Side-chain swaps in a minibinder against nucleotide reductase subunit C

The starting design was a 78-residue minibinder that lay along a strand near the C-terminus of its target, nucleotide reductase subunit C (possibly a single domain of it). All structures and binding outcomes here were computed, not measured.

Target sequence: MSKLIQNELDELLTEEPWSDELPDTFEVFVSGDWTDEGKFESKSDVVKHLPSGRFFMASFSRYGDHWQGYETSYEGSHEVTPKLVKRIVYVGVKS

Starting binder sequence: QEILILRIIFELEFNPGEEPIDPEPIIFKKDQEVEFSDNMKNPRFEKIDDNTGYLEGEVYSEKYGLTLPFRFPYRIIQ

The binder's first strand ran antiparallel to the target, pairing through backbone hydrogen bonds from target Thr81 to Ser95. Binder Phe14 sat among target Phe29, Val46, Phe55, Val80 and Pro82, while binder Leu66 and Leu68, in the sixth strand, also rested on Pro82. Each step was compared with the running best, initially this design.

Step 1. Leu12→Met changed a first-strand residue that touched target Pro82 and Lys83. The resulting complex was predicted to be tighter, and it became the running best. Met12 lay against Pro82 and Leu84, and binder Pro16 gained a backbone hydrogen bond to Lys83. The longer, flexible side chain probably fitted this nonpolar patch better.

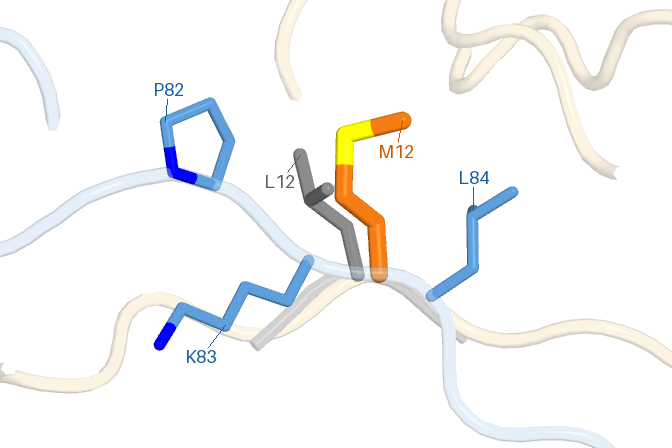
Leu12→Met beside target Pro82, Lys83 and Leu84, with the old side chain gray, the new one orange and target residues blue. Each close-up shows one of several predicted models, with close polar atoms joined by dashes; the discussion ignores those that don't recur across predictions.

Step 2. Arg7→Met replaced a first-strand residue that paired with the backbone of target Val89 and leaned on Val91. Modelled binding was essentially unaltered, and the swap was dropped. Met7 kept the pairing without the Val91 contact, suggesting that the backbone mattered most here.

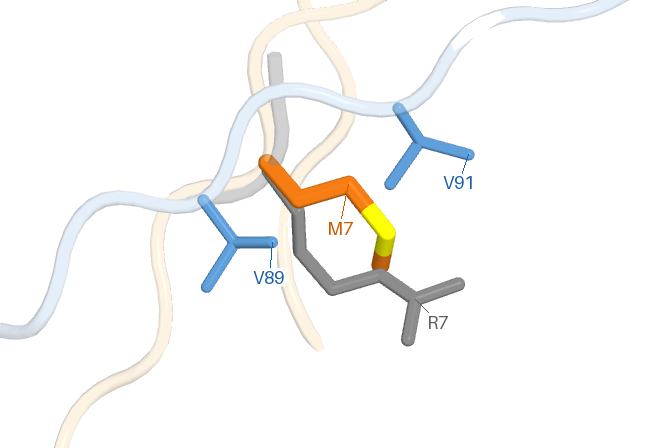
Arg7→Met with target Val89 and Val91.

Step 3. Phe10→His/Glu11→Lys/Glu24→Phe altered two first-strand residues and a loop residue. Phe10 had touched target Lys86, Glu11 had paired with Val85 and formed a salt bridge to Arg87, and Glu24 had hydrogen-bonded to Lys86. Predicted binding was severely impaired, and the variant was discarded. It could not be placed reliably on the target. Removing acids and adding a lysine beside this basic stretch may have hurt, but no swap was isolated.

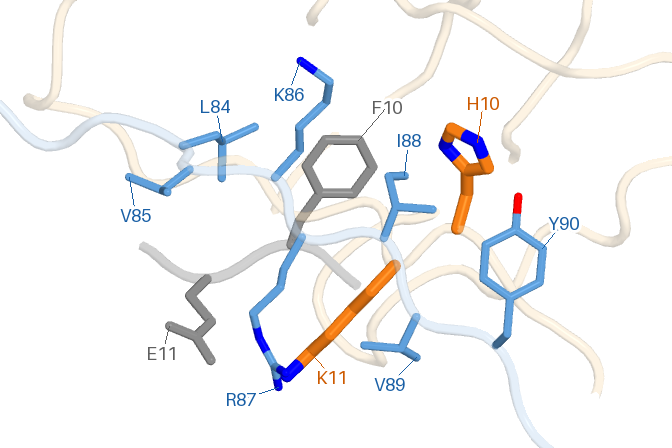
Phe10→His and Glu11→Lys, laid onto the earlier design's pose, along target Leu84 to Tyr90.

Step 4. In Glu2→Arg/Phe14→Ile/Leu68→Phe, the original Glu2 had touched target Gly92, Phe14 had occupied the hydrophobic pocket, and Leu68 had covered Pro82, Lys83 and Leu84. Introducing these swaps sharply lowered predicted affinity, so the running best stood. No trustworthy bound arrangement emerged. Isoleucine may have underfilled the pocket, or phenylalanine crowded position 68, though the effects could not be separated.

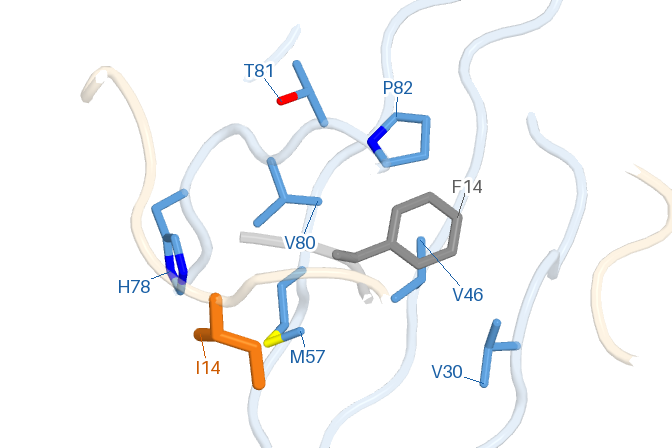
Phe14→Ile, laid onto the earlier design's pose, among target Val30, Val46, Met57, His78, Val80, Thr81 and Pro82.

Step 5. Leu6→Met/Ile9→Glu/Gly17→Lys involved the first strand and the following loop. Leu6 had rested on target Ile88 and Tyr90, Ile9 had paired with Arg87, and Gly17 had made a backbone hydrogen bond to Lys83. The modelled complex was tighter, and all three swaps were carried forward. Met6 kept the same partners, and Glu9 added a salt bridge to Arg87. Lys17 formed a salt bridge and backbone pairing with Glu79, although it also approached the like charge of Arg54. Charge matching plausibly explained the gain, with each swap's share unknown.

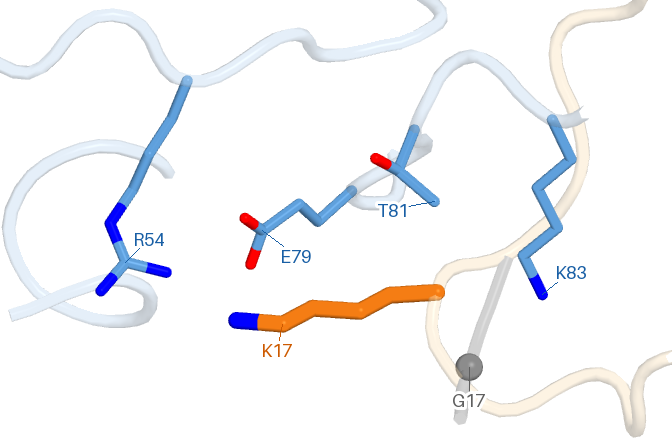
Gly17→Lys with target Arg54, Glu79, Thr81 and Lys83.

Step 6. Phe10→Val shrank a first-strand side chain that lay on target Leu84 and Lys86. The model indicated about the same binding, and the running best was retained. Val10 reached both residues, while binder Phe70 lost contact with Leu84. An aromatic ring was apparently unnecessary here.

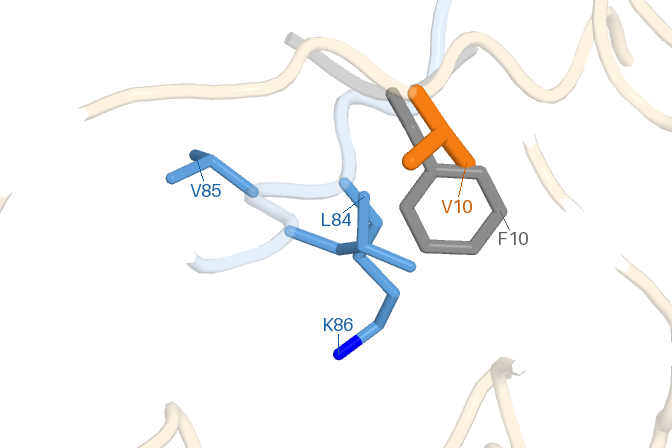
Phe10→Val with target Leu84, Val85 and Lys86.

Step 7. Met12→Gln placed a polar amide where methionine had met target Pro82 and Leu84. The variant's predicted binding was impaired, and it was set aside. Gln12 kept Leu84 but lost Pro82, and a regained contact between binder Asn15 and target Lys83 did not compensate. Since glutamine and methionine are similar in length, polarity was the likely cause.

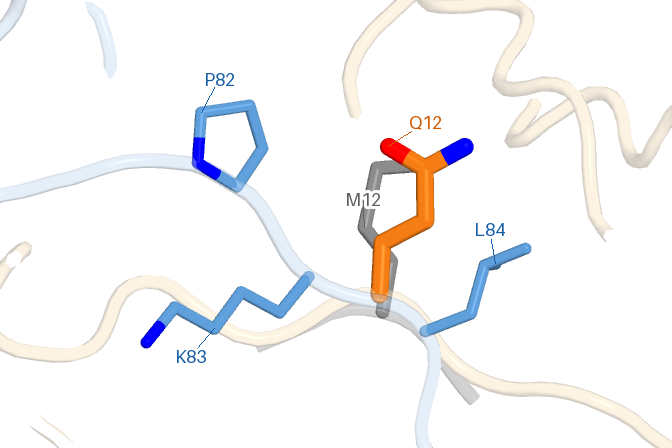
Met12→Gln with target Pro82, Lys83 and Leu84.

Step 8. Asn15→Leu changed a residue late in the first strand whose backbone paired with target Thr81. Introducing it raised predicted affinity, giving a new running best. Leu15 preserved the pairing and lay against Lys83, which binder Ile21 now touched too. Leucine probably suited the hydrocarbon part of that lysine's side chain.

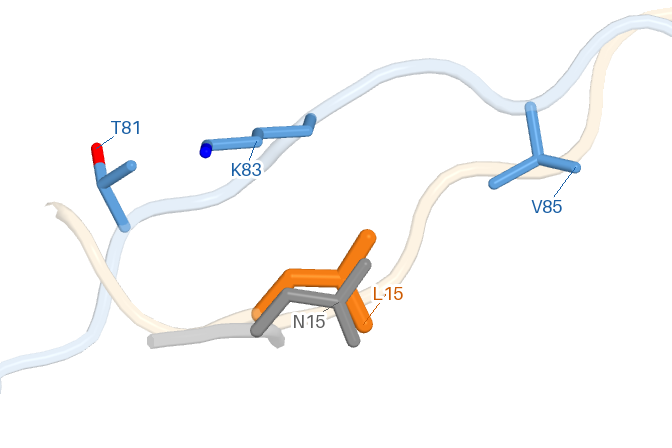
Asn15→Leu with target Thr81, Lys83 and Val85.

Step 9. Asp49→Ser altered a fourth-strand residue with no persistent target contact. The computed complex was about as tight as the running best, and the swap was not kept. Ser49 also stayed clear of the target, which probably explained the result, although binder Phe72 picked up a contact with Lys86.

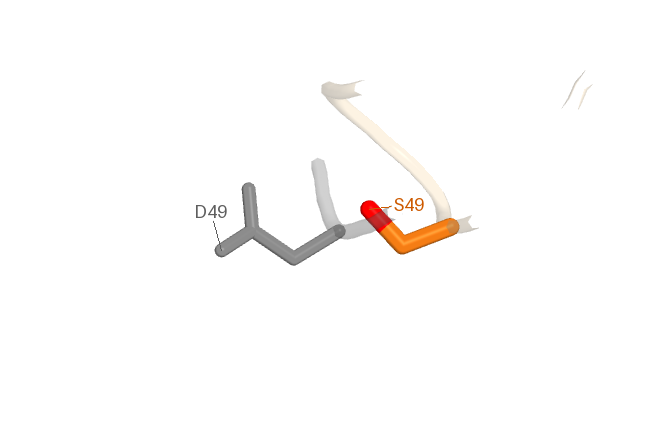
Asp49→Ser, with no target residue near enough to be drawn.

Step 10. Ile5→Leu/Glu13→Ile changed two first-strand residues. Ile5 had paired with target Val91 and touched Val93, while Glu13 had paired with Lys83 and touched Val85. Modelled binding was about level, and neither swap was adopted. Both replacements reproduced these contacts, though binder Lys17 lost touch with Thr81. The backbone pairing seemed tolerant of either set of side chains.

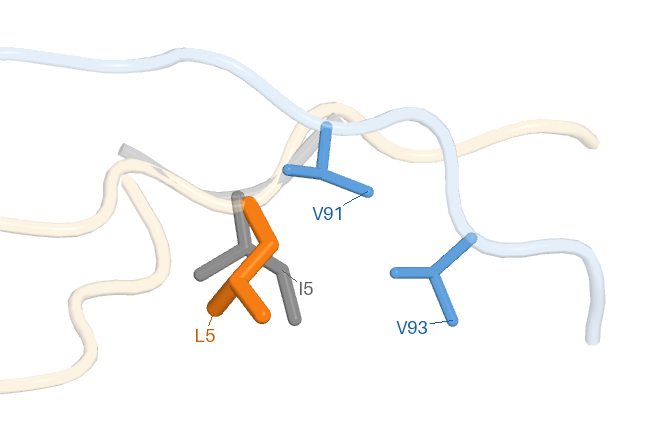
Ile5→Leu with target Val91 and Val93.

Step 11. Phe10→Val/Phe28→Ile revisited the residue over target Leu84 and Lys86, together with a second-strand residue that had no lasting target contact. Predicted binding improved, and this variant became the running best. Val10 kept both partners, and Ile28 remained off the interface. Binder Phe72 gained Lys86, while binder Ile21, Tyr64 and Phe70 lost Lys83, Phe29 and Leu84, respectively. These contacts did not explain the gain. Val10 alone had been neutral in an earlier background, so Ile28 or the combination may have acted through the binder's own packing.

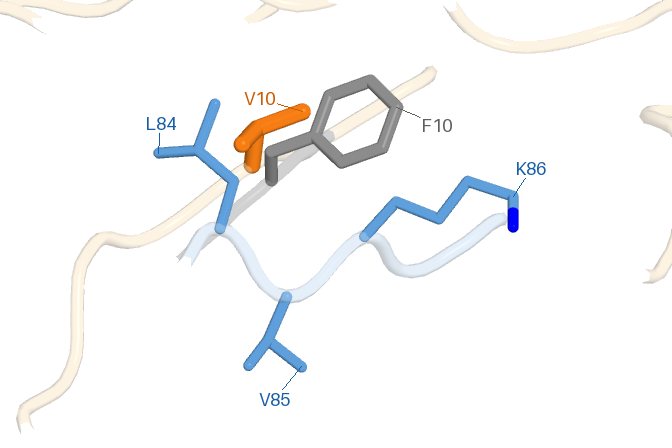
Phe10→Val with target Leu84, Val85 and Lys86.

Step 12. In Glu2→Phe/Met6→Arg/Lys17→Glu, the original Glu2 had touched target Gly92, Met6 had covered Ile88 and Tyr90, and Lys17 had been salt-bridged to Glu79. Together the swaps greatly lowered predicted affinity and were rejected. Phe2 spread over Gly92, Val93 and Lys94, and Arg6 kept its partners and hydrogen-bonded to Tyr90. Glu17, however, lost both the salt bridge and the backbone pairing with Glu79, and now faced it with a like charge. That repulsion was a plausible cause, though charge on the nonpolar patch at position 6 may have contributed.

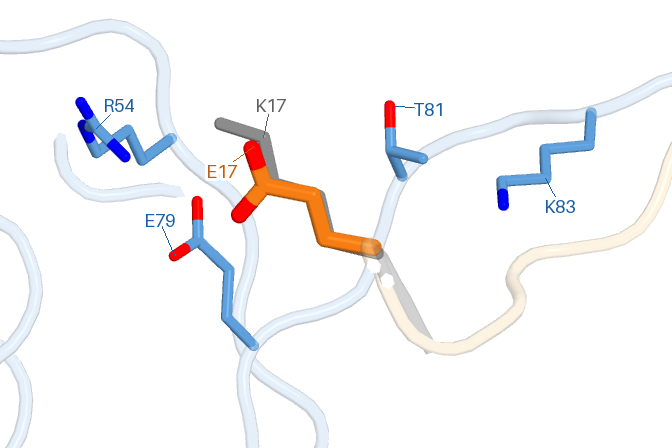
Lys17→Glu with target Arg54, Glu79, Thr81 and Lys83.

Step 13. Glu19→Ala/Asn51→Asp changed two loop residues, the first hydrogen-bonded through its backbone to target Lys83 and the second without a stable target contact. The predicted complex was little different, so the running best stayed. Ala19 kept the bond, which evidently needed no glutamate side chain, and Asp51 remained off the interface.

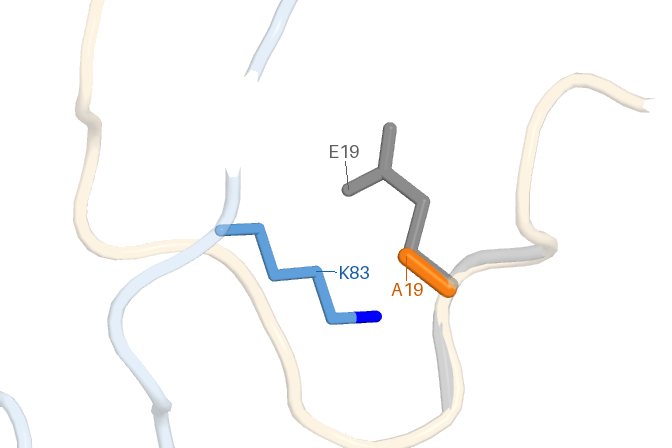
Glu19→Ala with target Lys83.

Step 14. Ile27→Met replaced a second-strand residue that only grazed target Tyr90. The model showed no clear change in binding, and the swap was left out. Met27 was just as peripheral, and a new contact between binder Ile26 and target Ile88 brought no apparent benefit.

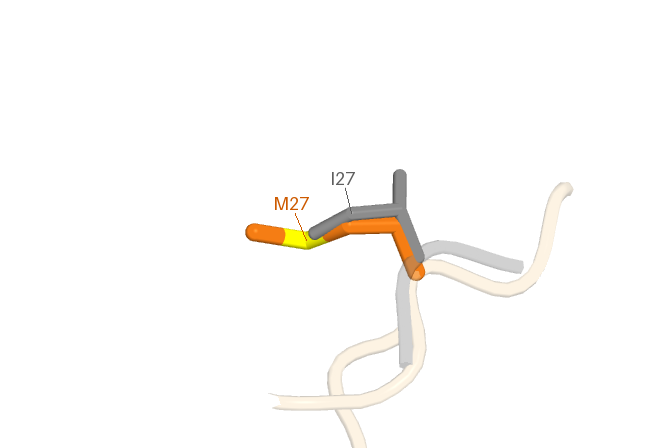
Ile27→Met, with no target residue within drawing range.

Step 15. Glu2→Pro/Glu11→Asp/Glu19→Ala replaced glutamates that had, respectively, touched target Gly92, paired with Val85 and hydrogen-bonded to Lys83. Predicted binding was roughly unchanged, and the variant was not retained. Pro2 lost the Gly92 contact, while Asp11 and Ala19 kept their backbone bonds. The contact at position 2 therefore seemed dispensable.

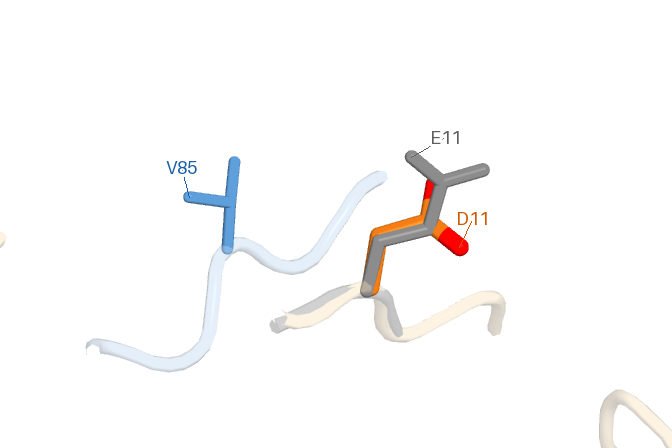
Glu11→Asp with target Val85.

Step 16. Leu4→Met/Ile5→Val changed first-strand neighbours. Leu4 had brushed target Val91 and Gly92, and Ile5 had paired with Val91 and touched Val93. The swaps left predicted affinity about where it was and were not taken up. Met4 settled against Tyr90, Val91 and Gly92, and Val5 kept the contacts of Ile5. Extra packing near this end of the strand appeared to add little.

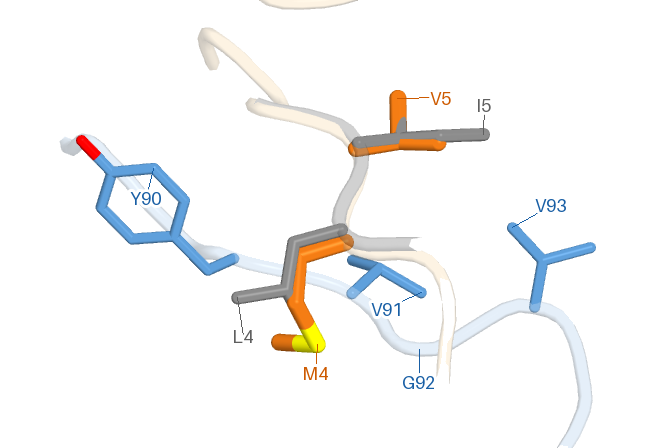
Leu4→Met/Ile5→Val with target Tyr90, Val91, Gly92 and Val93.

The best design overall came from step 11 and carried Leu6→Met/Ile9→Glu/Phe10→Val/Leu12→Met/Asn15→Leu/Gly17→Lys/Phe28→Ile. It was predicted to bind far better than the starting design, with a confidently modelled interface.

Final binder sequence: QEILIMRIEVEMEFLPKEEPIDPEPIIIKKDQEVEFSDNMKNPRFEKIDDNTGYLEGEVYSEKYGLTLPFRFPYRIIQ

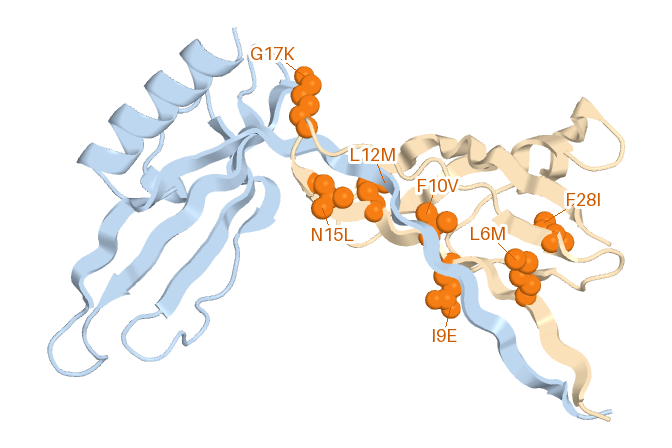
The whole final complex, with the target pale blue, the binder pale orange and side chains that differ from the start as orange spheres.

Overall, the predictions favored a binder strand paired along target Glu79 to Ser95, with its best-supported side-chain preferences near Pro82. Binder position 12 did best with methionine against Pro82 and Leu84, and position 15 with leucine against Lys83. Favored designs also kept Phe14 in the hydrophobic pocket, Leu68 over Pro82 to Leu84, and a nonpolar residue at position 6, and they matched Glu9 to target Arg87 and Lys17 to target Glu79. Those features were tested only in combinations. Valine sufficed at position 10, and the swaps tried at positions 4, 5, 7, 13, 19 and 27 made little difference. The predictions argued against a polar amide at position 12 and, less certainly, against a smaller residue at 14, a bulkier one at 68, an acid facing Glu79, or added positive charge beside Lys86 and Arg87.